# Nanobody mutants against a MYND-type domain-containing protein

The target is a MYND-type domain-containing protein from *Aureoumbra lagunensis*.

Target sequence: MQDDADAQCNLGYCYYNGHGVEQSYETALEFYRRAADKTSMYRDSFIECYIAGCGIDAANDIKLYRVLDRKARGGCRHAREYLREKASTNAQAAYRFSRYLRSQGDALAQEYFDRARNMGLDNLRNFPICASCGNVGLDVSLCGRCRRKYFCGPACIQKAWQVHRHECSRS

Starting nanobody, numbered sequentially along the chain: DVQLVESGGGLVQPGGSLRLSCAASESIGSIQIMAWYRQGPGEQRELVAVITNRGFTNYADSVKGRFTISRDNAKNMVYLLMSNLRPEDTAVYYCNRAGMDPWGQGTQVTVSS

All structures and effects on binding here are a model's informed guesses, computed rather than measured.

## CDR2 and the flanking loops

What does V50F/F56Y/Y59L/M100F do to the starting nanobody? Its V50 rests against target M41 and Y42, and F56 against target D44, E48, I51, A58 and Y82. Y59 grazes target M41, while M100 contacts target N10.

Prediction: Affinity is expected to fall sharply, and the mutant is dropped. The model cannot place it reliably. A phenylalanine at 50 might crowd the space valine fills, but any of the mutations could be responsible.

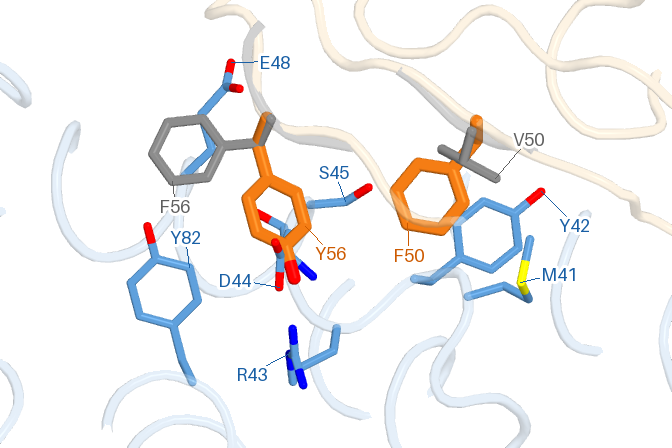
F56Y and V50F, laid onto the earlier pose near target M41, Y42, D44 and E48, with old side chains gray, new ones orange and target residues blue. Throughout, dashed lines are the polar contacts of just the one model drawn; a bond that most other predictions lack is treated as absent in the text.

How does S30R/F56W/T57I/R97K compare with the start? Apart from the well-packed F56, these residues make only light contact: S30 with target Y13 and N17, T57 with target D44, and R97 with target N10 and Y13.

Prediction: This mutant is far inferior by the score, so the start stays. No dependable binding geometry emerges, leaving the cause unassigned.

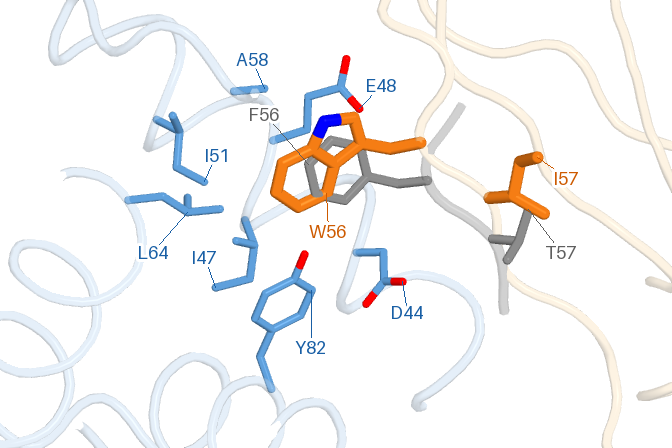
F56W and T57I beside target D44, I47, E48, I51 and Y82.

What follows from R54F/Y59I? In CDR2, R54 lies against target E48 and hydrogen-bonds to the backbone of target I56, while Y59 only brushes target M41.

Prediction: Predicted affinity rises, and this becomes the best design so far. F54 packs against target E48 and I51, and the backbones of binder residues 53 and 54 both hydrogen-bond to E48. I59 remains peripheral. Binder A60 gains contact with target M41, while F56 loses target Y82. A ring may suit this partly nonpolar patch better than arginine, though the two mutations are not separated.

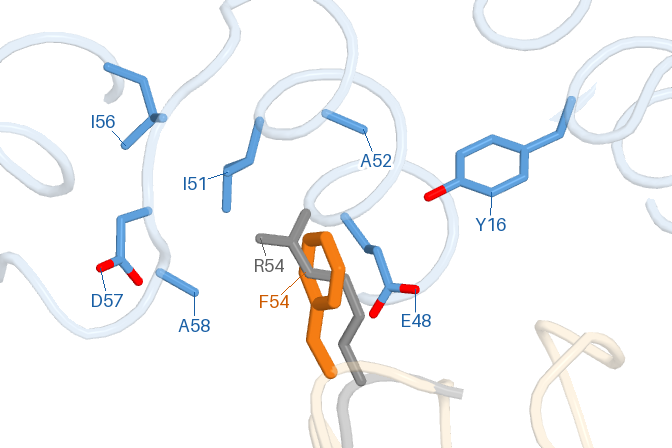
R54F among target E48, I51, A52, I56 and A58.

What happens when T52N/T57R/G99T/M100Y is added? Binder T52 contacts target S45 and E48, hydrogen-bonding to the latter. T57 skims target D44, G99 skims target D6 and N10, and M100 leans on N10.

Prediction: The combination is computed to be highly unfavorable and is discarded. Its placement is uncertain. Disturbing the threonine's bond to target E48 is one possible cause among several.

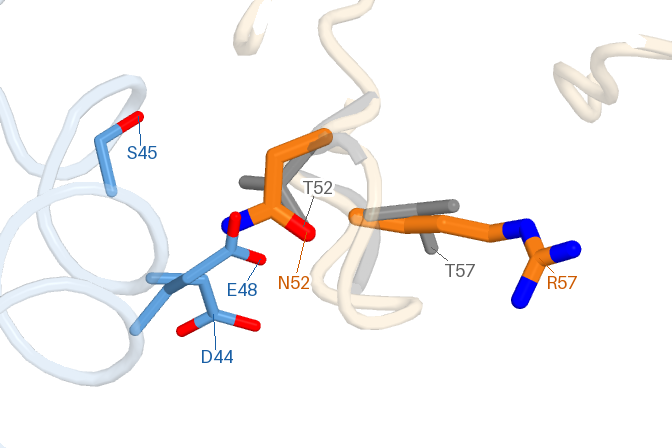
T52N and T57R, laid onto the earlier pose beside target D44, S45 and E48.

## CDR3 beside target C9 and N10

What is the effect of A98P alone? Binder A98 sits against target C9 and Y42, and its backbone hydrogen-bonds to target N10.

Prediction: The mutation is expected to enhance affinity and joins the best design so far. P98 keeps both packing partners and adds target D6. The backbone bond disappears, as does the contact from binder M100 to N10, but binder R97 now hydrogen-bonds to N10. Proline probably fills this spot more fully and may stiffen the short loop.

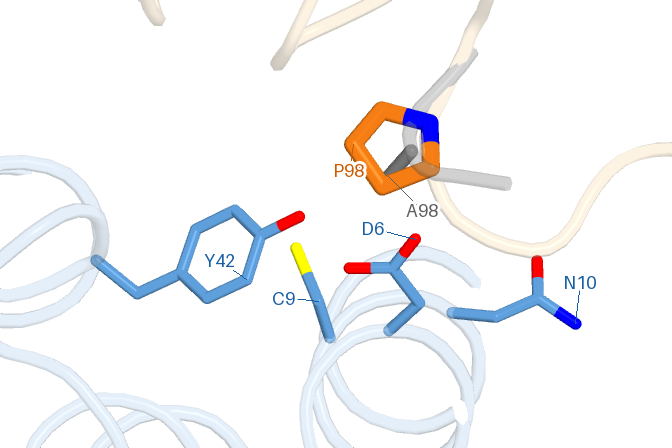
A98P next to target D6, C9, N10 and Y42.

## The CDR2 aromatic pair and CDR1

How does F54W/F56W fare? Binder F54 currently covers target E48, I51 and A58, with a backbone bond to E48, and F56 covers target D44, E48 and I51.

Prediction: Predicted affinity is essentially unchanged, and the pair is not adopted. W54 additionally reaches target A52, while W56 trades target I51 for I47 and Y82. Elsewhere, new contacts include a hydrogen bond from binder Q32 to target N17. The larger rings fit, but the contacts do not explain why broader coverage brings no gain.

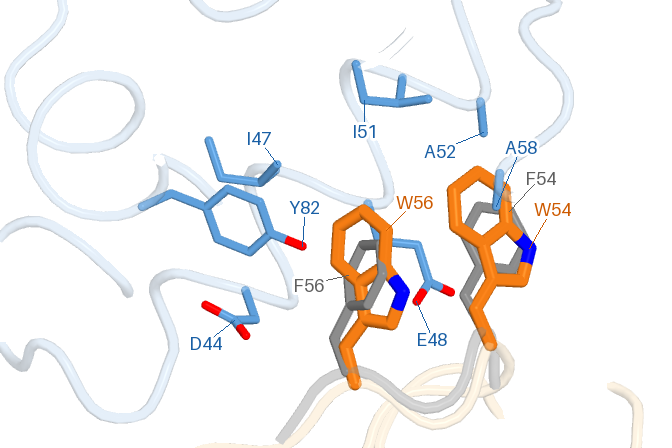
F54W and F56W against target D44, I47, E48, I51, A52 and Y82.

And with I33V/N53L/F54W/F56W? Besides the same two phenylalanines, this replaces CDR1 residue I33, which packs against target C9 and S45, and CDR2 residue N53, which has slight contact with target E48.

Prediction: The mutant is superior by the score, and all four mutations enter the best design so far. V33 contacts target C9 and Y42, and the L53 backbone hydrogen-bonds to target E48. The tryptophans sit as in the previous mutant, and the bond from binder Q32 to target N17 reappears. Since the tryptophans alone are neutral, the gain seems to need I33V, N53L or both, perhaps because they let the loops settle more closely.

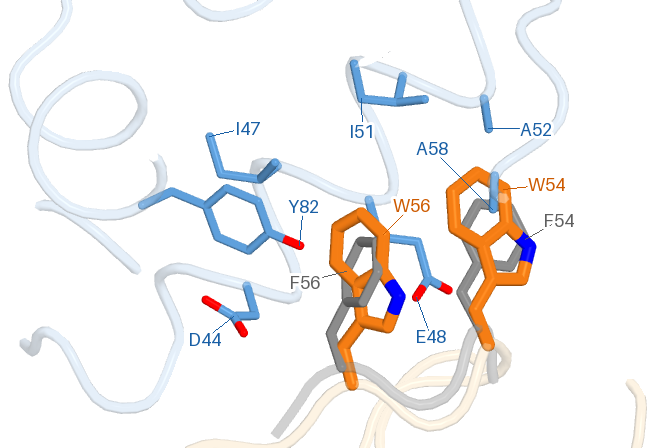
F54W and F56W in this mutant, with target D44, I47, E48, I51, A52 and Y82.

What does S30T/W54F change? Binder S30 makes a backbone hydrogen bond to target N17, and W54 spans target E48, I51, A52 and A58.

Prediction: Expected affinity holds about level, and the best design so far stays. T30 only grazes target Y13 and N17. F54 gives up target A52 but retains the other contacts and its backbone bond to E48, while binder W56 picks up target L64. Either aromatic ring appears adequate at 54.

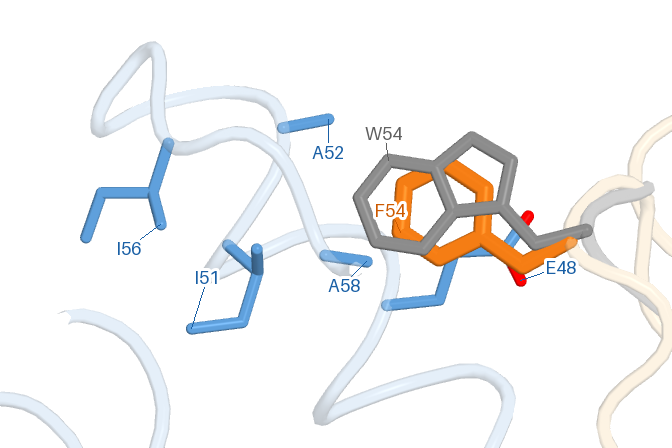
W54F near target E48, I51, A52 and A58.

## CDR2 from target M41 to E48

What about V50A, which trims the CDR2 valine lying against target M41 and Y42?

Prediction: Predicted affinity drops steeply, so valine is retained. A50 hardly reaches either target residue. Removing two methyl groups probably leaves a gap against these bulky, largely nonpolar side chains, showing how much a small residue can contribute.

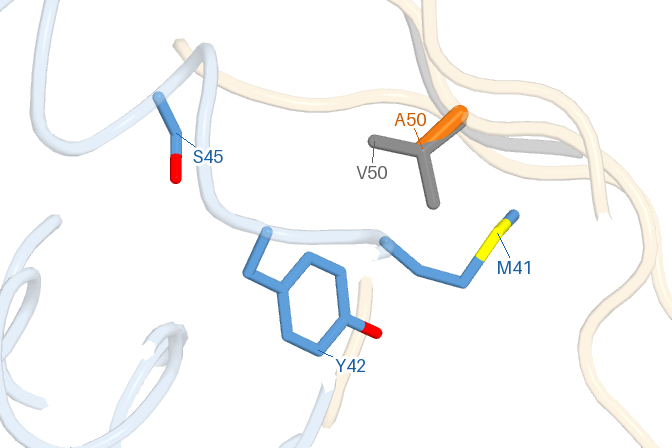
V50A facing target M41, Y42 and S45.

How does the design respond to T52R/N58Y? Binder T52 nestles against target D44, S45 and E48, with a hydrogen bond to E48. Binder N58 contacts target M41 and hydrogen-bonds to both the side chain and backbone of target D44.

Prediction: The pair is expected to reduce affinity greatly and is set aside. The model finds no convincing complex. Both mutations put long or bulky groups where compact polar residues fit closely, which could outweigh any attraction between arginine and the acidic surface.

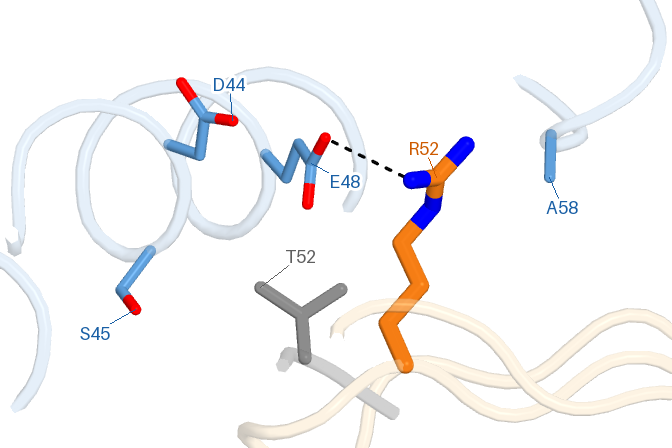
T52R beside target D44, S45 and E48.

What comes of N58E/G99S? This replaces the binder asparagine bonded to target D44 and the CDR3 glycine that brushes target D6 and N10.

Prediction: By the score it is much inferior, and it is not kept. No reliable pose is available. Glutamate would bring negative charge toward target D44 and remove the amide's hydrogen-bond donor, a plausible cause, although losing glycine's flexibility could also matter.

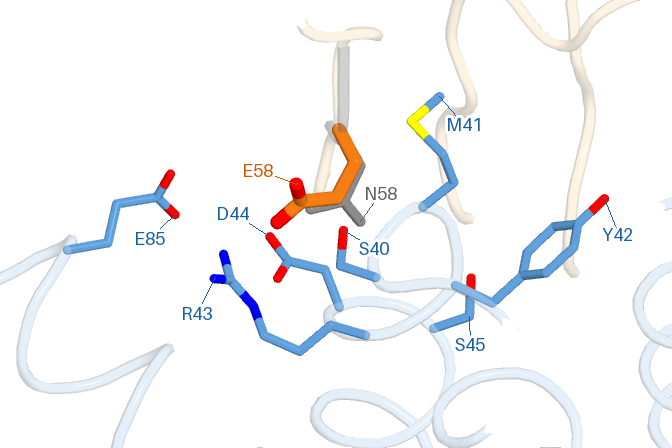
N58E, laid onto the earlier pose near target M41, D44 and S45.

What does L53E do at a CDR2 position whose backbone hydrogen-bonds to target E48?

Prediction: This single mutation is computed to be strongly unfavorable, and leucine stays. E53 puts its carboxylate close to that of target E48, so repulsion is the likely cause. The effects spread: binder N58 loses its bond to the backbone of target D44, and binder Q32 loses its bond to target N17 while gaining contact with target Y32.

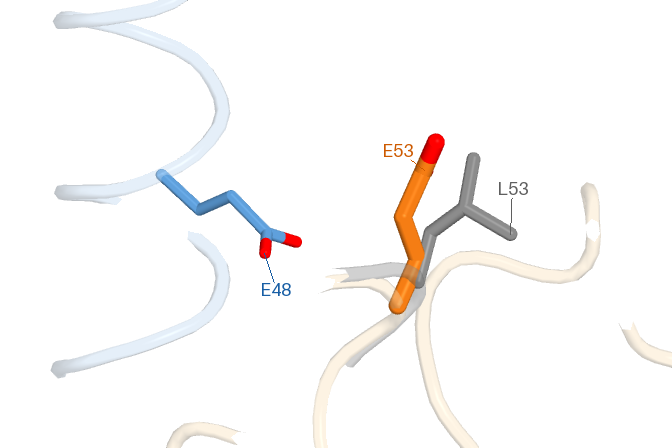
L53E next to target E48.

## Across the loops and their edges

Where does G29I/W56F/P98A/M100Q lead? Binder G29 and M100 have no consistent target partner. W56 lies on target D44, I47, E48 and Y82, and P98 on target D6, C9 and Y42.

Prediction: A large fall in affinity is expected, and the mutant is rejected. I29 makes no lasting contact, and Q100 just reaches target N10. F56 exchanges target I47 and Y82 for I51. A98 packs only against target C9 and regains its backbone bond to N10, while the bonds from binder Q32 to target N17 and R97 to N10 vanish. Undoing the favorable proline probably contributes, but is not isolated here.

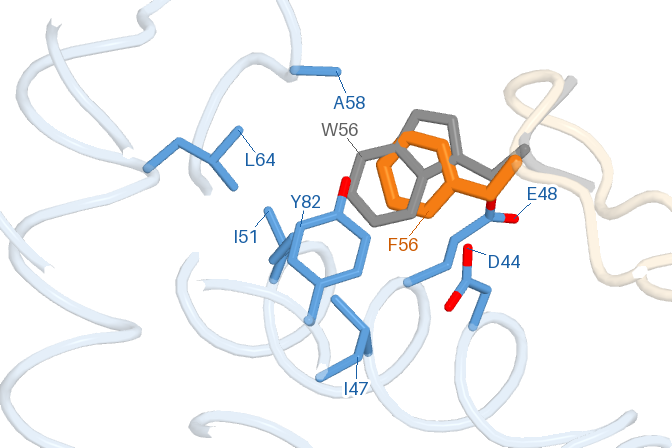
W56F among target D44, I47, E48, I51 and Y82.

What is the result of T57N, at a CDR2 residue that only skims target D44?

Prediction: Computed affinity barely moves, so threonine remains. N57 touches target D44 just as lightly, suggesting that this edge position accepts either small, neutral polar residue.

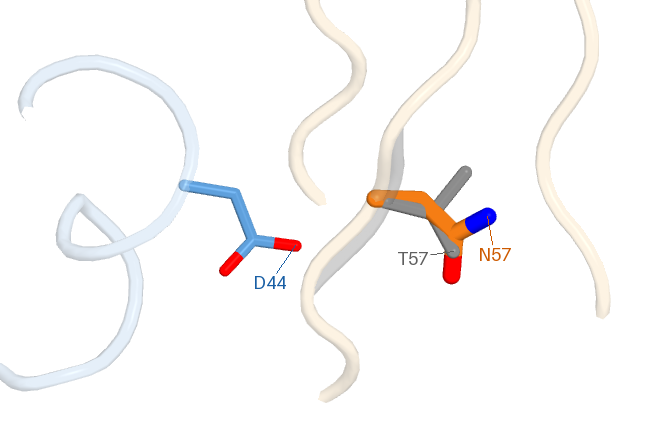
T57N near target D44.

How does I31L/T52I/L53V/I59R perform? Binder I31 and I59 lightly touch target Y13 and M41, respectively. T52 and the L53 backbone both hydrogen-bond to target E48.

Prediction: Predicted affinity falls a long way, and none of these is carried forward. The complex cannot be modelled with confidence. Isoleucine lacks threonine's hydroxyl for bonding to target E48, a reasonable suspicion that this combination cannot confirm.

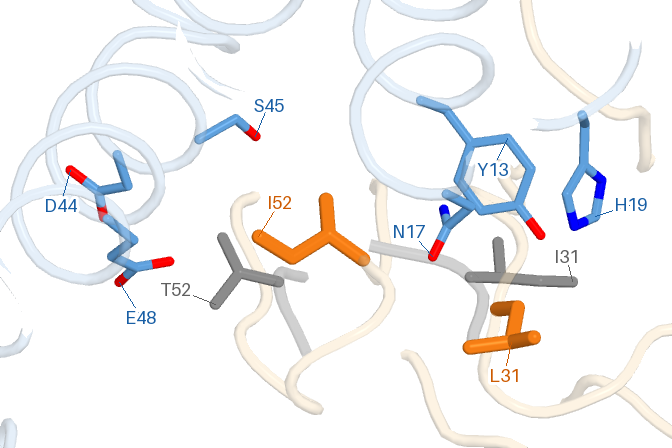
T52I and I31L, with target Y13, N17, D44, S45 and E48.

What does V33W/T57D bring? Binder V33 fits against target C9 and Y42, while T57 sits at the fringe of target D44.

Prediction: The pair is expected to reduce affinity markedly and is left out. W33 keeps target C9 but trades Y42 for target Y13 and Y32, and D57 still scarcely touches D44. Binder K64 gains a salt bridge to target E85, yet the bonds from binder Q32 to target N17 and L53 to target E48 are lost. The large ring may shift the nanobody, or the added acid may be unwelcome near D44.

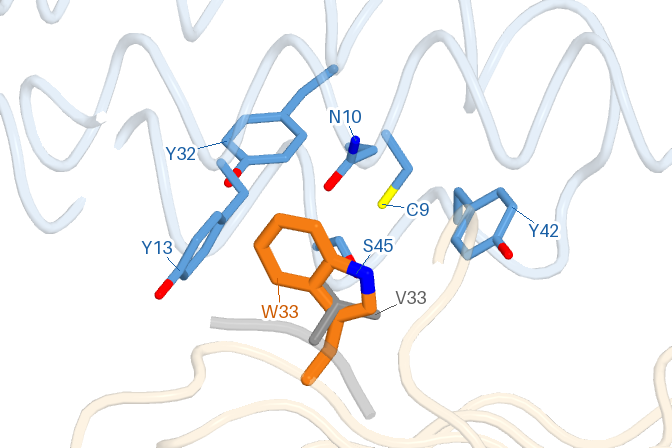
V33W among target C9, Y13, Y32 and Y42.

## What the target favors

The best design overall is the I33V/N53L/F54W/F56W mutant, which also inherits Y59I and A98P. It is far superior to the start by the score, and its interface is modelled with confidence.

Final sequence: DVQLVESGGGLVQPGGSLRLSCAASESIGSIQVMAWYRQGPGEQRELVAVITLWGWTNIADSVKGRFTISRDNAKNMVYLLMSNLRPEDTAVYYCNRPGMDPWGQGTQVTVSS

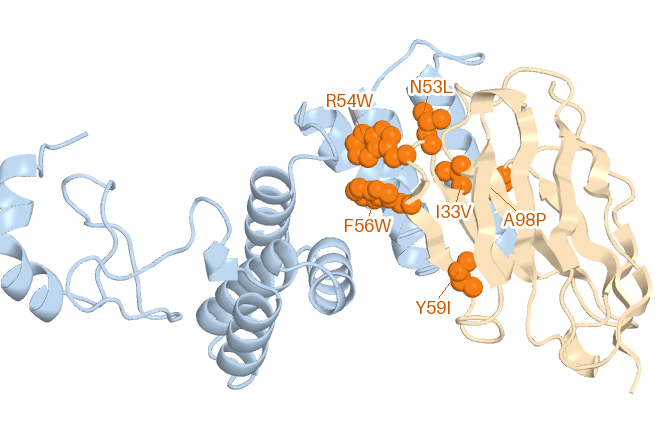
The final complex, with the target pale blue, the binder pale orange and side chains that differ from the start as orange spheres.

The predictions favor an interface centered on CDR2. Aromatic rings at binder 54 and 56 cover the surface around target E48, I47 and I51, with phenylalanine or tryptophan both workable. Compact polar T52 and N58 hydrogen-bond to target E48 and D44, helped by the backbone at 53 and 54. Every mutant replacing T52 or N58 scores poorly, though always alongside other mutations.

Around target C9, M41 and Y42, the predictions prefer snug nonpolar packing from binder V50, V33 and P98, supported by framework L47. Binder Q32, Y37 and R97 add hydrogen bonds to target N17, D6 and N10, respectively.

The clearest things to avoid, by these predictions, are shrinking binder V50 and placing an acid at 53 beside target E48. Acids near target D44 and bulky residues at binder 33, 50, 52 or 58 also look risky, on the weaker evidence of combined mutations.